Antibody mutations against a putative bacterial pterin-4-alpha-carbinolamine dehydratase

This site posed a problem of polar chemistry: its helices, strands and loops mixed acidic, basic and amide side chains, which are costly to strip of water unless a binder supplies suitable partners. The structures and binding outcomes described here were all computed, with no affinity measurements behind them.

Target, the putative dehydratase: MHSLRNKRCLPCEGGVPKLSLEAAKAQIQHLSDGWQLNKDGTEIVGSFSFNDFHESMGFANAVAFVANTEGHHPVLSVAWASCEVRYWTHAIHGLSENDFICAAKIDALYEQYEAPPPVCAIA

Starting antibody Fv: VH: EVQLVESGGGLVQPGGSLRLSCAASGFTFSEHIMNWVRQAPGKGLEWVSYIQVINDDTYYADSVKGRFTISRDNAKNSLYLQMNSLRAEDTAVYYCARKAKSHDSNNNLKIEWYWGQGTLVTVSS VL: DIVMTQSPLSLPVTPGEPASISCRSSQSLVDLDGDNRLDWYLQKPGQSPQLLIYLGSNRESGVPDRFSGSGSGTDFTLKISRVEAEDVGVYYCMQSYVEYTFGQGTRLEIK

Predicted complex (target, then binder):
Amino acid sequence: MHSLRNKRCLPCEGGVPKLSLEAAKAQIQHLSDGWQLNKDGTEIVGSFSFNDFHESMGFANAVAFVANTEGHHPVLSVAWASCEVRYWTHAIHGLSENDFICAAKIDALYEQYEAPPPVCAIA
Amino acid sequence: EVQLVESGGGLVQPGGSLRLSCAASGFTFSEHIMNWVRQAPGKGLEWVSYIQVINDDTYYADSVKGRFTISRDNAKNSLYLQMNSLRAEDTAVYYCARKAKSHDSNNNLKIEWYWGQGTLVTVSS
Amino acid sequence: DIVMTQSPLSLPVTPGEPASISCRSSQSLVDLDGDNRLDWYLQKPGQSPQLLIYLGSNRESGVPDRFSGSGSGTDFTLKISRVEAEDVGVYYCMQSYVEYTFGQGTRLEIK
Repeated sequence: MHSLRNKRCLPCEGGVPKLSLEAAKAQIQHLSDGWQLNKDGTEIVGSFSFNDFHESMGFANAVAFVANTEGHHPVLSVAWASCEVRYWTHAIHGLSENDFICAAKIDALYEQYEAPPPVCAIA
Repeated sequence: EVQLVESGGGLVQPGGSLRLSCAASGFTFSEHIMNWVRQAPGKGLEWVSYIQVINDDTYYADSVKGRFTISRDNAKNSLYLQMNSLRAEDTAVYYCARKAKSHDSNNNLKIEWYWGQGTLVTVSS
Repeated sequence: DIVMTQSPLSLPVTPGEPASISCRSSQSLVDLDGDNRLDWYLQKPGQSPQLLIYLGSNRESGVPDRFSGSGSGTDFTLKISRVEAEDVGVYYCMQSYVEYTFGQGTRLEIK
């Protein structure tokens, strides 16, 4: 019933279920096309494009906010006009639902970046 | 508005080759997985191939593996299908297609397909 | 791979009468959200397919309420309460649980 972006990450201390390759492939359908699963199903990597480094760093800081709120952190690679976001769950050496929850929230951030600004109606 | 316009279809003999093109507009082409889907006359839809965004990994239906090659040129907003060693069963309308992912008013993930008009490929002697 | 099986493949219907189309998948289409990743499309003559029902039962905006979808897991049904002339075409179910697979299509005709 509920989208990944509305879920909360589970604490990792008690162990989280490791997703099978099939389950990871099904979960990636919930993400934007910029996310890709690696060959062995242990990581997801999202690529996001921008116009300059100011925008790339602004996005990276917004991602950091999501990661801190959820208690689950990616590896970030920030270049002049791009940001790469890599998620995996270290404790299980693979992917958990938490990786996809955070990725979906990050997709929501990028959707806001791409949305055109509001247009004032002129009567 | 999303537009996908296929071209390059035509009549070809068995064993021949064709290259299909799809011109895309109305969206950021480079950020989307792109697909070819075909429909034989009087038959249902059959997925043919898709190409990934990040690493240009390509995927094919078993019926076309080794004969068809999908490719993209992000600078030209264009998708291609190189078809070699064509067979009579490859006769179909070929559609360029992409998924659009959005959330409805209840915040459910909705996946919708956008299609071009198609281009006809006929393989006959 | 997920196999999608539709029945019937041909469906002649008298105008004003109901129609029912079945779709069965080779495995459950329920994802981790609990949603059924099964959509219904209509391809009218000379047109590309258009979305009717998504997630098993949700009507797309602008689709008449005579169209309804039901079922879960592996068994799904599309119903048209009163068939009209504009409903002619080929109906497809499609899974979007892992990648995507179309059913064979059901050709609805007015008799």

Binder residues are labelled HC (heavy chain) or LC (light chain), and unlabelled residues belong to the target. Numbering runs sequentially along each chain. Each round was compared with the parent, the best design up to that point.

Round 1 combined HC I33Q and HC N107G and was predicted to be strongly deleterious. HC I33 had packed against target D33 and made a backbone hydrogen bond to it, while HC N107 only grazed S3, R5 and N6. The variant had no reliable pose, so lost packing and a more flexible loop were only possible causes.

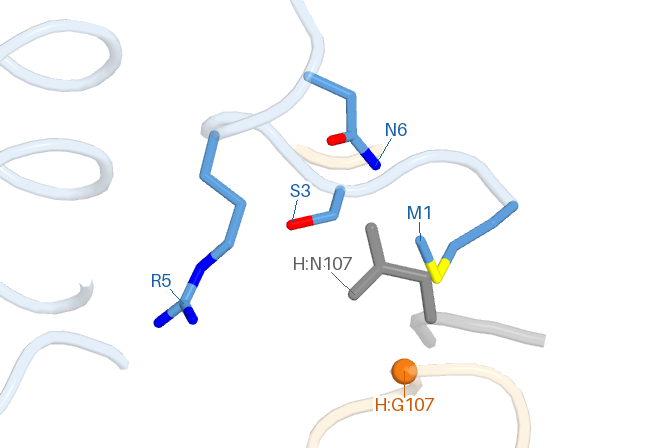
HC N107G near target S3, R5 and N6, with the old side chain gray, the new one orange and target residues blue. These views use one predicted model apiece and draw its polar contacts as dashes; a bond that most other predictions lack is treated as absent in the text.

In round 2, HC H103T with LC D33Y made a much poorer predicted binder. HC H103 had hydrogen-bonded to and packed against R5; LC D33 had formed a salt bridge with K7 and a hydrogen bond to H30. Both polar attachments were put at risk, and no dependable pose emerged.

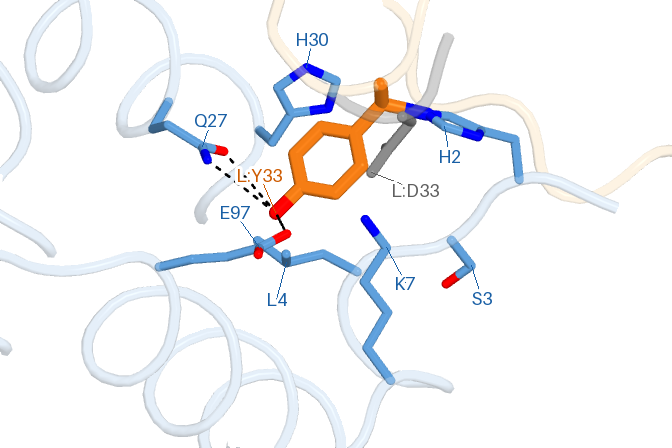
LC D33Y near target H2, S3, K7 and H30.

Round 3 paired HC N108V with LC Y97T, leaving the antibody far less likely to bind, by the model. HC N108 had scarcely reached M1, whereas LC Y97 rested on A26. Threonine may have been too short to cover that alanine, though the new pose was too uncertain to tell.

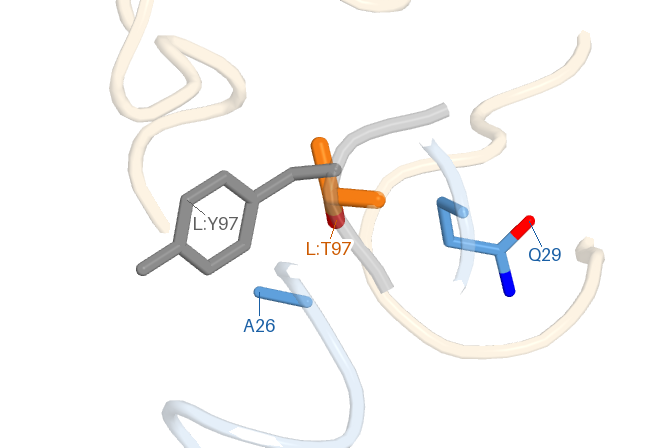
LC Y97T beside target A26 and Q29.

HC N107P and LC D33R, in round 4, were predicted to be highly deleterious. Arginine replaced the acidic partner of K7 with a like charge, and proline constrained the backbone of a loop lying near S3, R5 and N6. Either could explain the lack of a convincing pose.

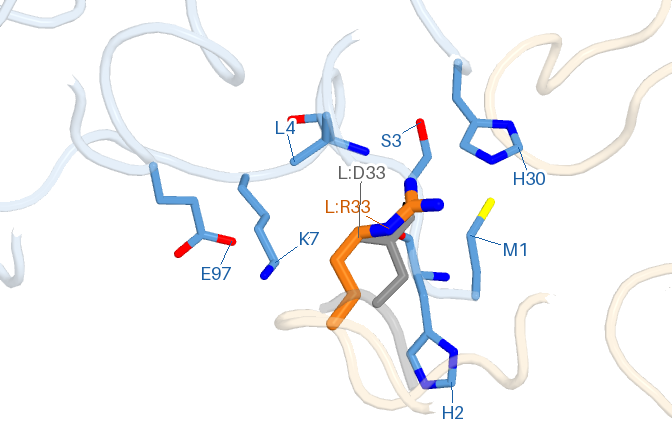
LC D33R near target H2, K7 and H30.

Round 5 brought HC I33L and LC D33K, and a far poorer predicted binder with no trustworthy pose. Repulsion from K7 was again plausible, but leucine also changed the shape of the side chain that had packed against target D33.

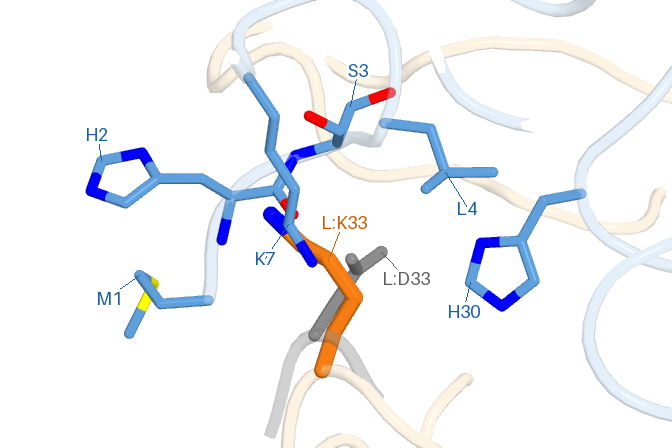
LC D33K near target H2, K7 and H30, with the variant laid onto the earlier design's pose.

For round 6, HC L109F plus LC Y97H was predicted to be neutral. Phenylalanine packed against H30 as leucine had, while histidine only brushed A26. HC H103 lost its hold on R5, but LC L32 gained packing against L4 and H30, and HC V53 against G34, perhaps balancing the losses.

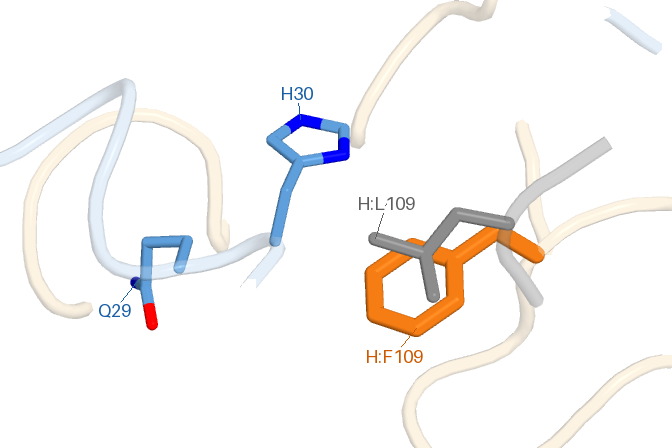
HC L109F beside target Q29 and H30.

Round 7 introduced HC L109S, LC Q27K and LC D31L, which together lowered the modelled likelihood of binding. LC K27 turned a hydrogen bond with E22 into a salt bridge. However, HC S109 no longer packed against H30, and LC L31 packed against A26, Q27 and H30 without aspartate's hydrogen bond to H30. HC K99 and HC K101 also lost hydrogen bonds to Q29, so the gains apparently did not repay the losses.

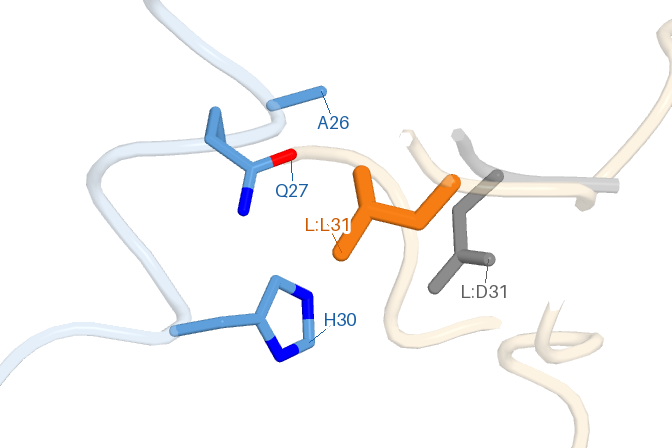
LC D31L beside target A26, Q27 and H30.

With HC N107R and LC Q27M, round 8 gave a much poorer predicted binder. Methionine could not replace glutamine's hydrogen bond to E22, and arginine put positive charge near R5. These explanations remained tentative because the variant could not be placed reliably.

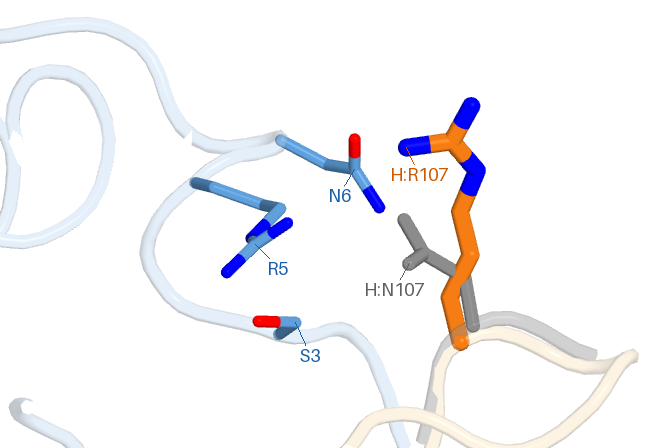
HC N107R near target S3, R5 and N6, with the variant laid onto the earlier design's pose.

Round 9, HC Q52S with HC N107T, left predicted binding about unchanged. The shorter serine gave up packing against Q36, threonine stayed at the edge of the interface, and HC H103 lost its hydrogen bond to R5. Neither lost contact seemed essential in this parent.

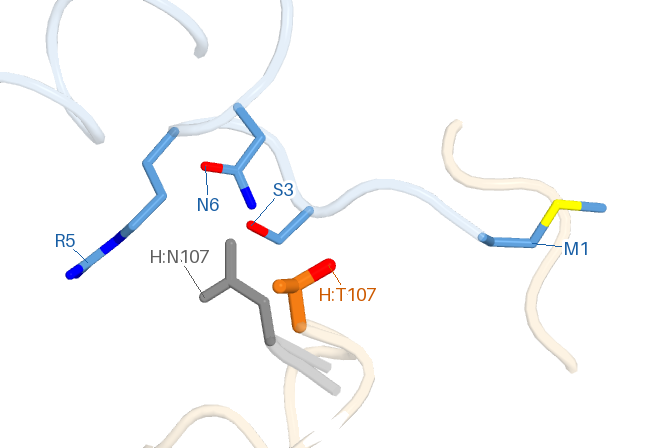
HC N107T near target M1, S3, R5 and N6.

Round 10 combined HC I33V, HC L109F and LC V98A and was predicted to be severely deleterious, yielding no credible pose. Since HC L109F had been tolerated in round 6, suspicion fell on the shortened side chains, which had packed against target D33 and A26 respectively.

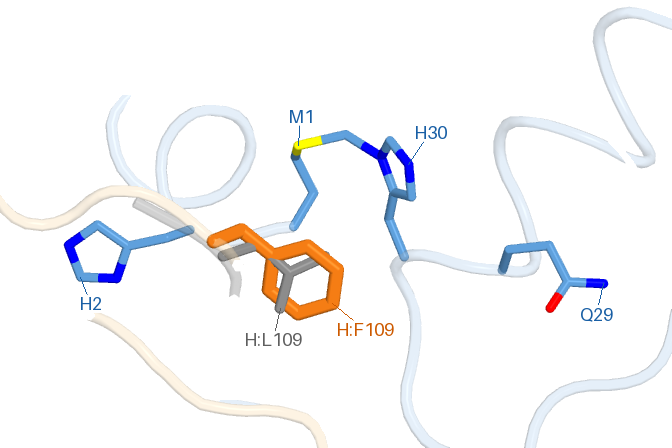
HC L109F near target M1, Q29 and H30.

In round 11, LC D33L and LC R37W were predicted to be beneficial, and this design became the parent. Leucine gave up the K7 salt bridge but packed against H2, L4, K7 and H30, with a backbone hydrogen bond to H2. Tryptophan lay against Q29 and H30, where arginine had made only slight contact with H30. HC N107 also engaged S3 and R5, and HC I54 reached V45. Broader packing probably outweighed the lost charge pair, though neither mutation was tested alone.

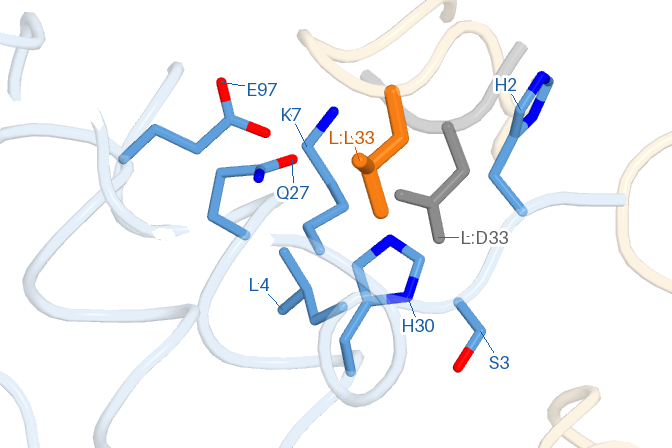
LC D33L among target H2, L4, K7 and H30.

HC H103K and LC E99D followed in round 12, making binding far less likely, by the model. The shorter acid kept the salt bridge with K25, but lysine found no stable contact where histidine had held R5, and HC N107 lost S3, R5 and N6. Charge repulsion from R5 may have displaced the loop.

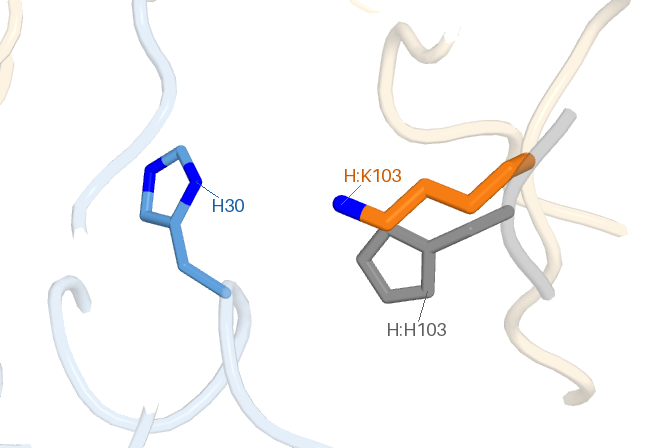
HC H103K with target H30, showing the old binder laid onto the new pose.

Round 13 tried HC N107L with HC L109V and produced a poorer predicted binder. Leucine packed against M1 in place of asparagine's hydrogen bonds to S3 and N6 and its packing against R5. Valine gained contact with H30, but HC I33 and HC V53 came away from target D33, suggesting an unfavorable shift of the interface.

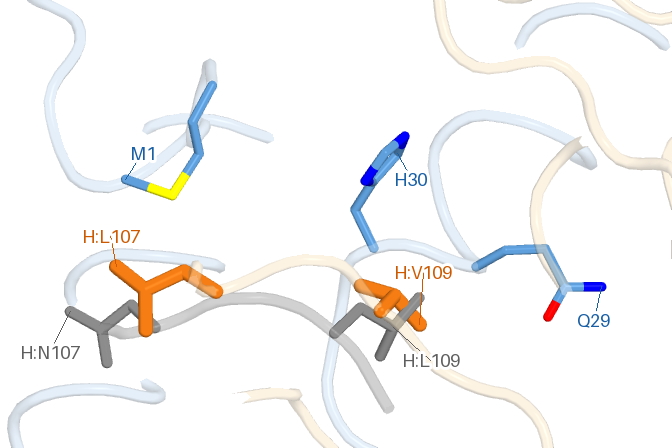
HC N107L and HC L109V near target M1, Q29 and H30, with the old binder laid onto the new pose.

Round 14 made HC E31K, HC T58S and LC L33A, a better predicted binder that was carried forward. Lysine replaced a like-charge approach to E114 with a salt bridge and hydrogen-bonded to Y110. Alanine shed leucine's packing but kept the backbone bond to H2, serine just reached K39, and HC H32 gained a hydrogen bond to target D33. The charge reversal was the most plausible contributor, although it was not isolated.

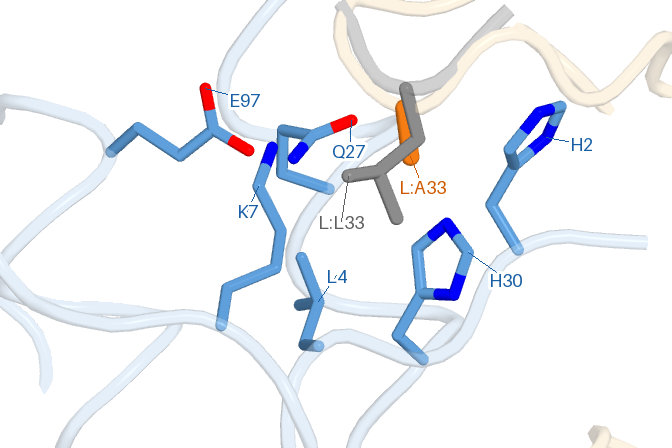
LC L33A near target H2, L4, K7 and H30.

HC I54L, LC L32H and LC Y97F, in round 15, were together predicted to be neutral. HC L54 kept Q36 and S47 but lost V45, while LC H32 preserved the contacts with L19 and Q27. LC F97 still packed against E22 and A26, suggesting that the tyrosine hydroxyl mattered little.

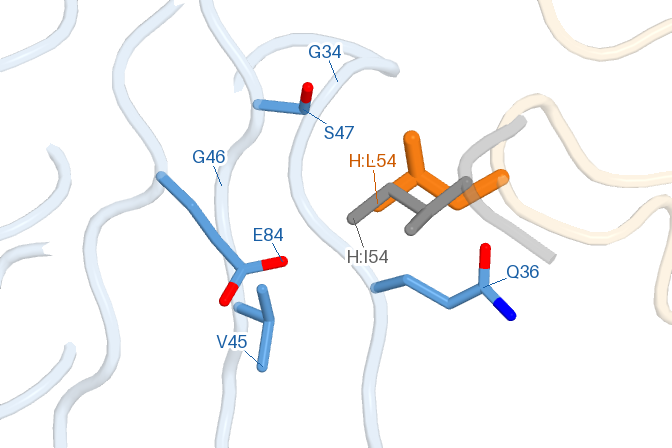
HC I54L beside target Q36, V45 and S47.

In round 16, HC Q52E and HC K110E made the antibody more likely to bind, by the model, and both were retained. HC E52 packed against Q36 as glutamine had, and HC position 110 had no persistent target contact before or after. LC L32 gained packing against E97 and LC D35 lost M1, but the contacts did not explain the improvement.

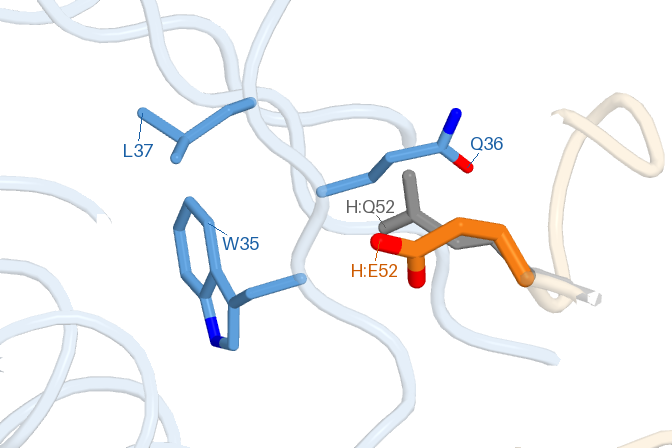
HC Q52E beside target W35, Q36 and L37.

The best design carried HC E31K, HC Q52E, HC T58S, HC K110E, LC D33A and LC R37W. It was a far better predicted binder than the start, with a confidently modelled interface.

Final design: VH: EVQLVESGGGLVQPGGSLRLSCAASGFTFSKHIMNWVRQAPGKGLEWVSYIEVINDDSYYADSVKGRFTISRDNAKNSLYLQMNSLRAEDTAVYYCARKAKSHDSNNNLEIEWYWGQGTLVTVSS VL: DIVMTQSPLSLPVTPGEPASISCRSSQSLVDLAGDNWLDWYLQKPGQSPQLLIYLGSNRESGVPDRFSGSGSGTDFTLKISRVEAEDVGVYYCMQSYVEYTFGQGTRLEIK

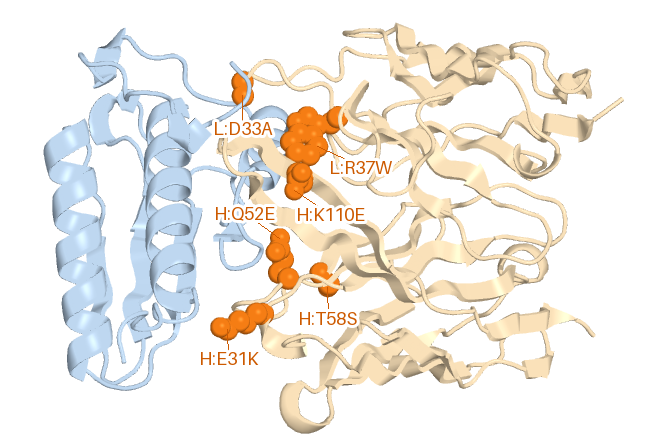
The final complex, with the target pale blue, the binder pale orange and side chains differing from the start as orange spheres.

Although every round changed several residues at once, the predictions favored a recognizable surface. On the heavy chain, they favored lysine at HC 31 opposite E114, isoleucine at HC 33 and lysine at HC 101 against target D33, and an aliphatic side chain at HC 54 against Q36 and S47. Histidine at HC 103 and asparagine at HC 107 suited the polar stretch around R5 and N6. On the light chain, they favored tryptophan at LC 37 over Q29 and H30, aspartate at LC 31 bonding to H30, an aromatic ring at LC 97 over A26, and an acid at LC 99 facing K25. At LC 33, leucine or alanine served without a salt bridge, at least alongside LC W37. The changes to avoid, judging from the disfavored combinations, were new positive charges near R5 or K7, tyrosine at LC 33, replacement of HC I33, and greasy side chains in place of the hydrogen-bonding residues at HC 107, LC 27 and LC 31.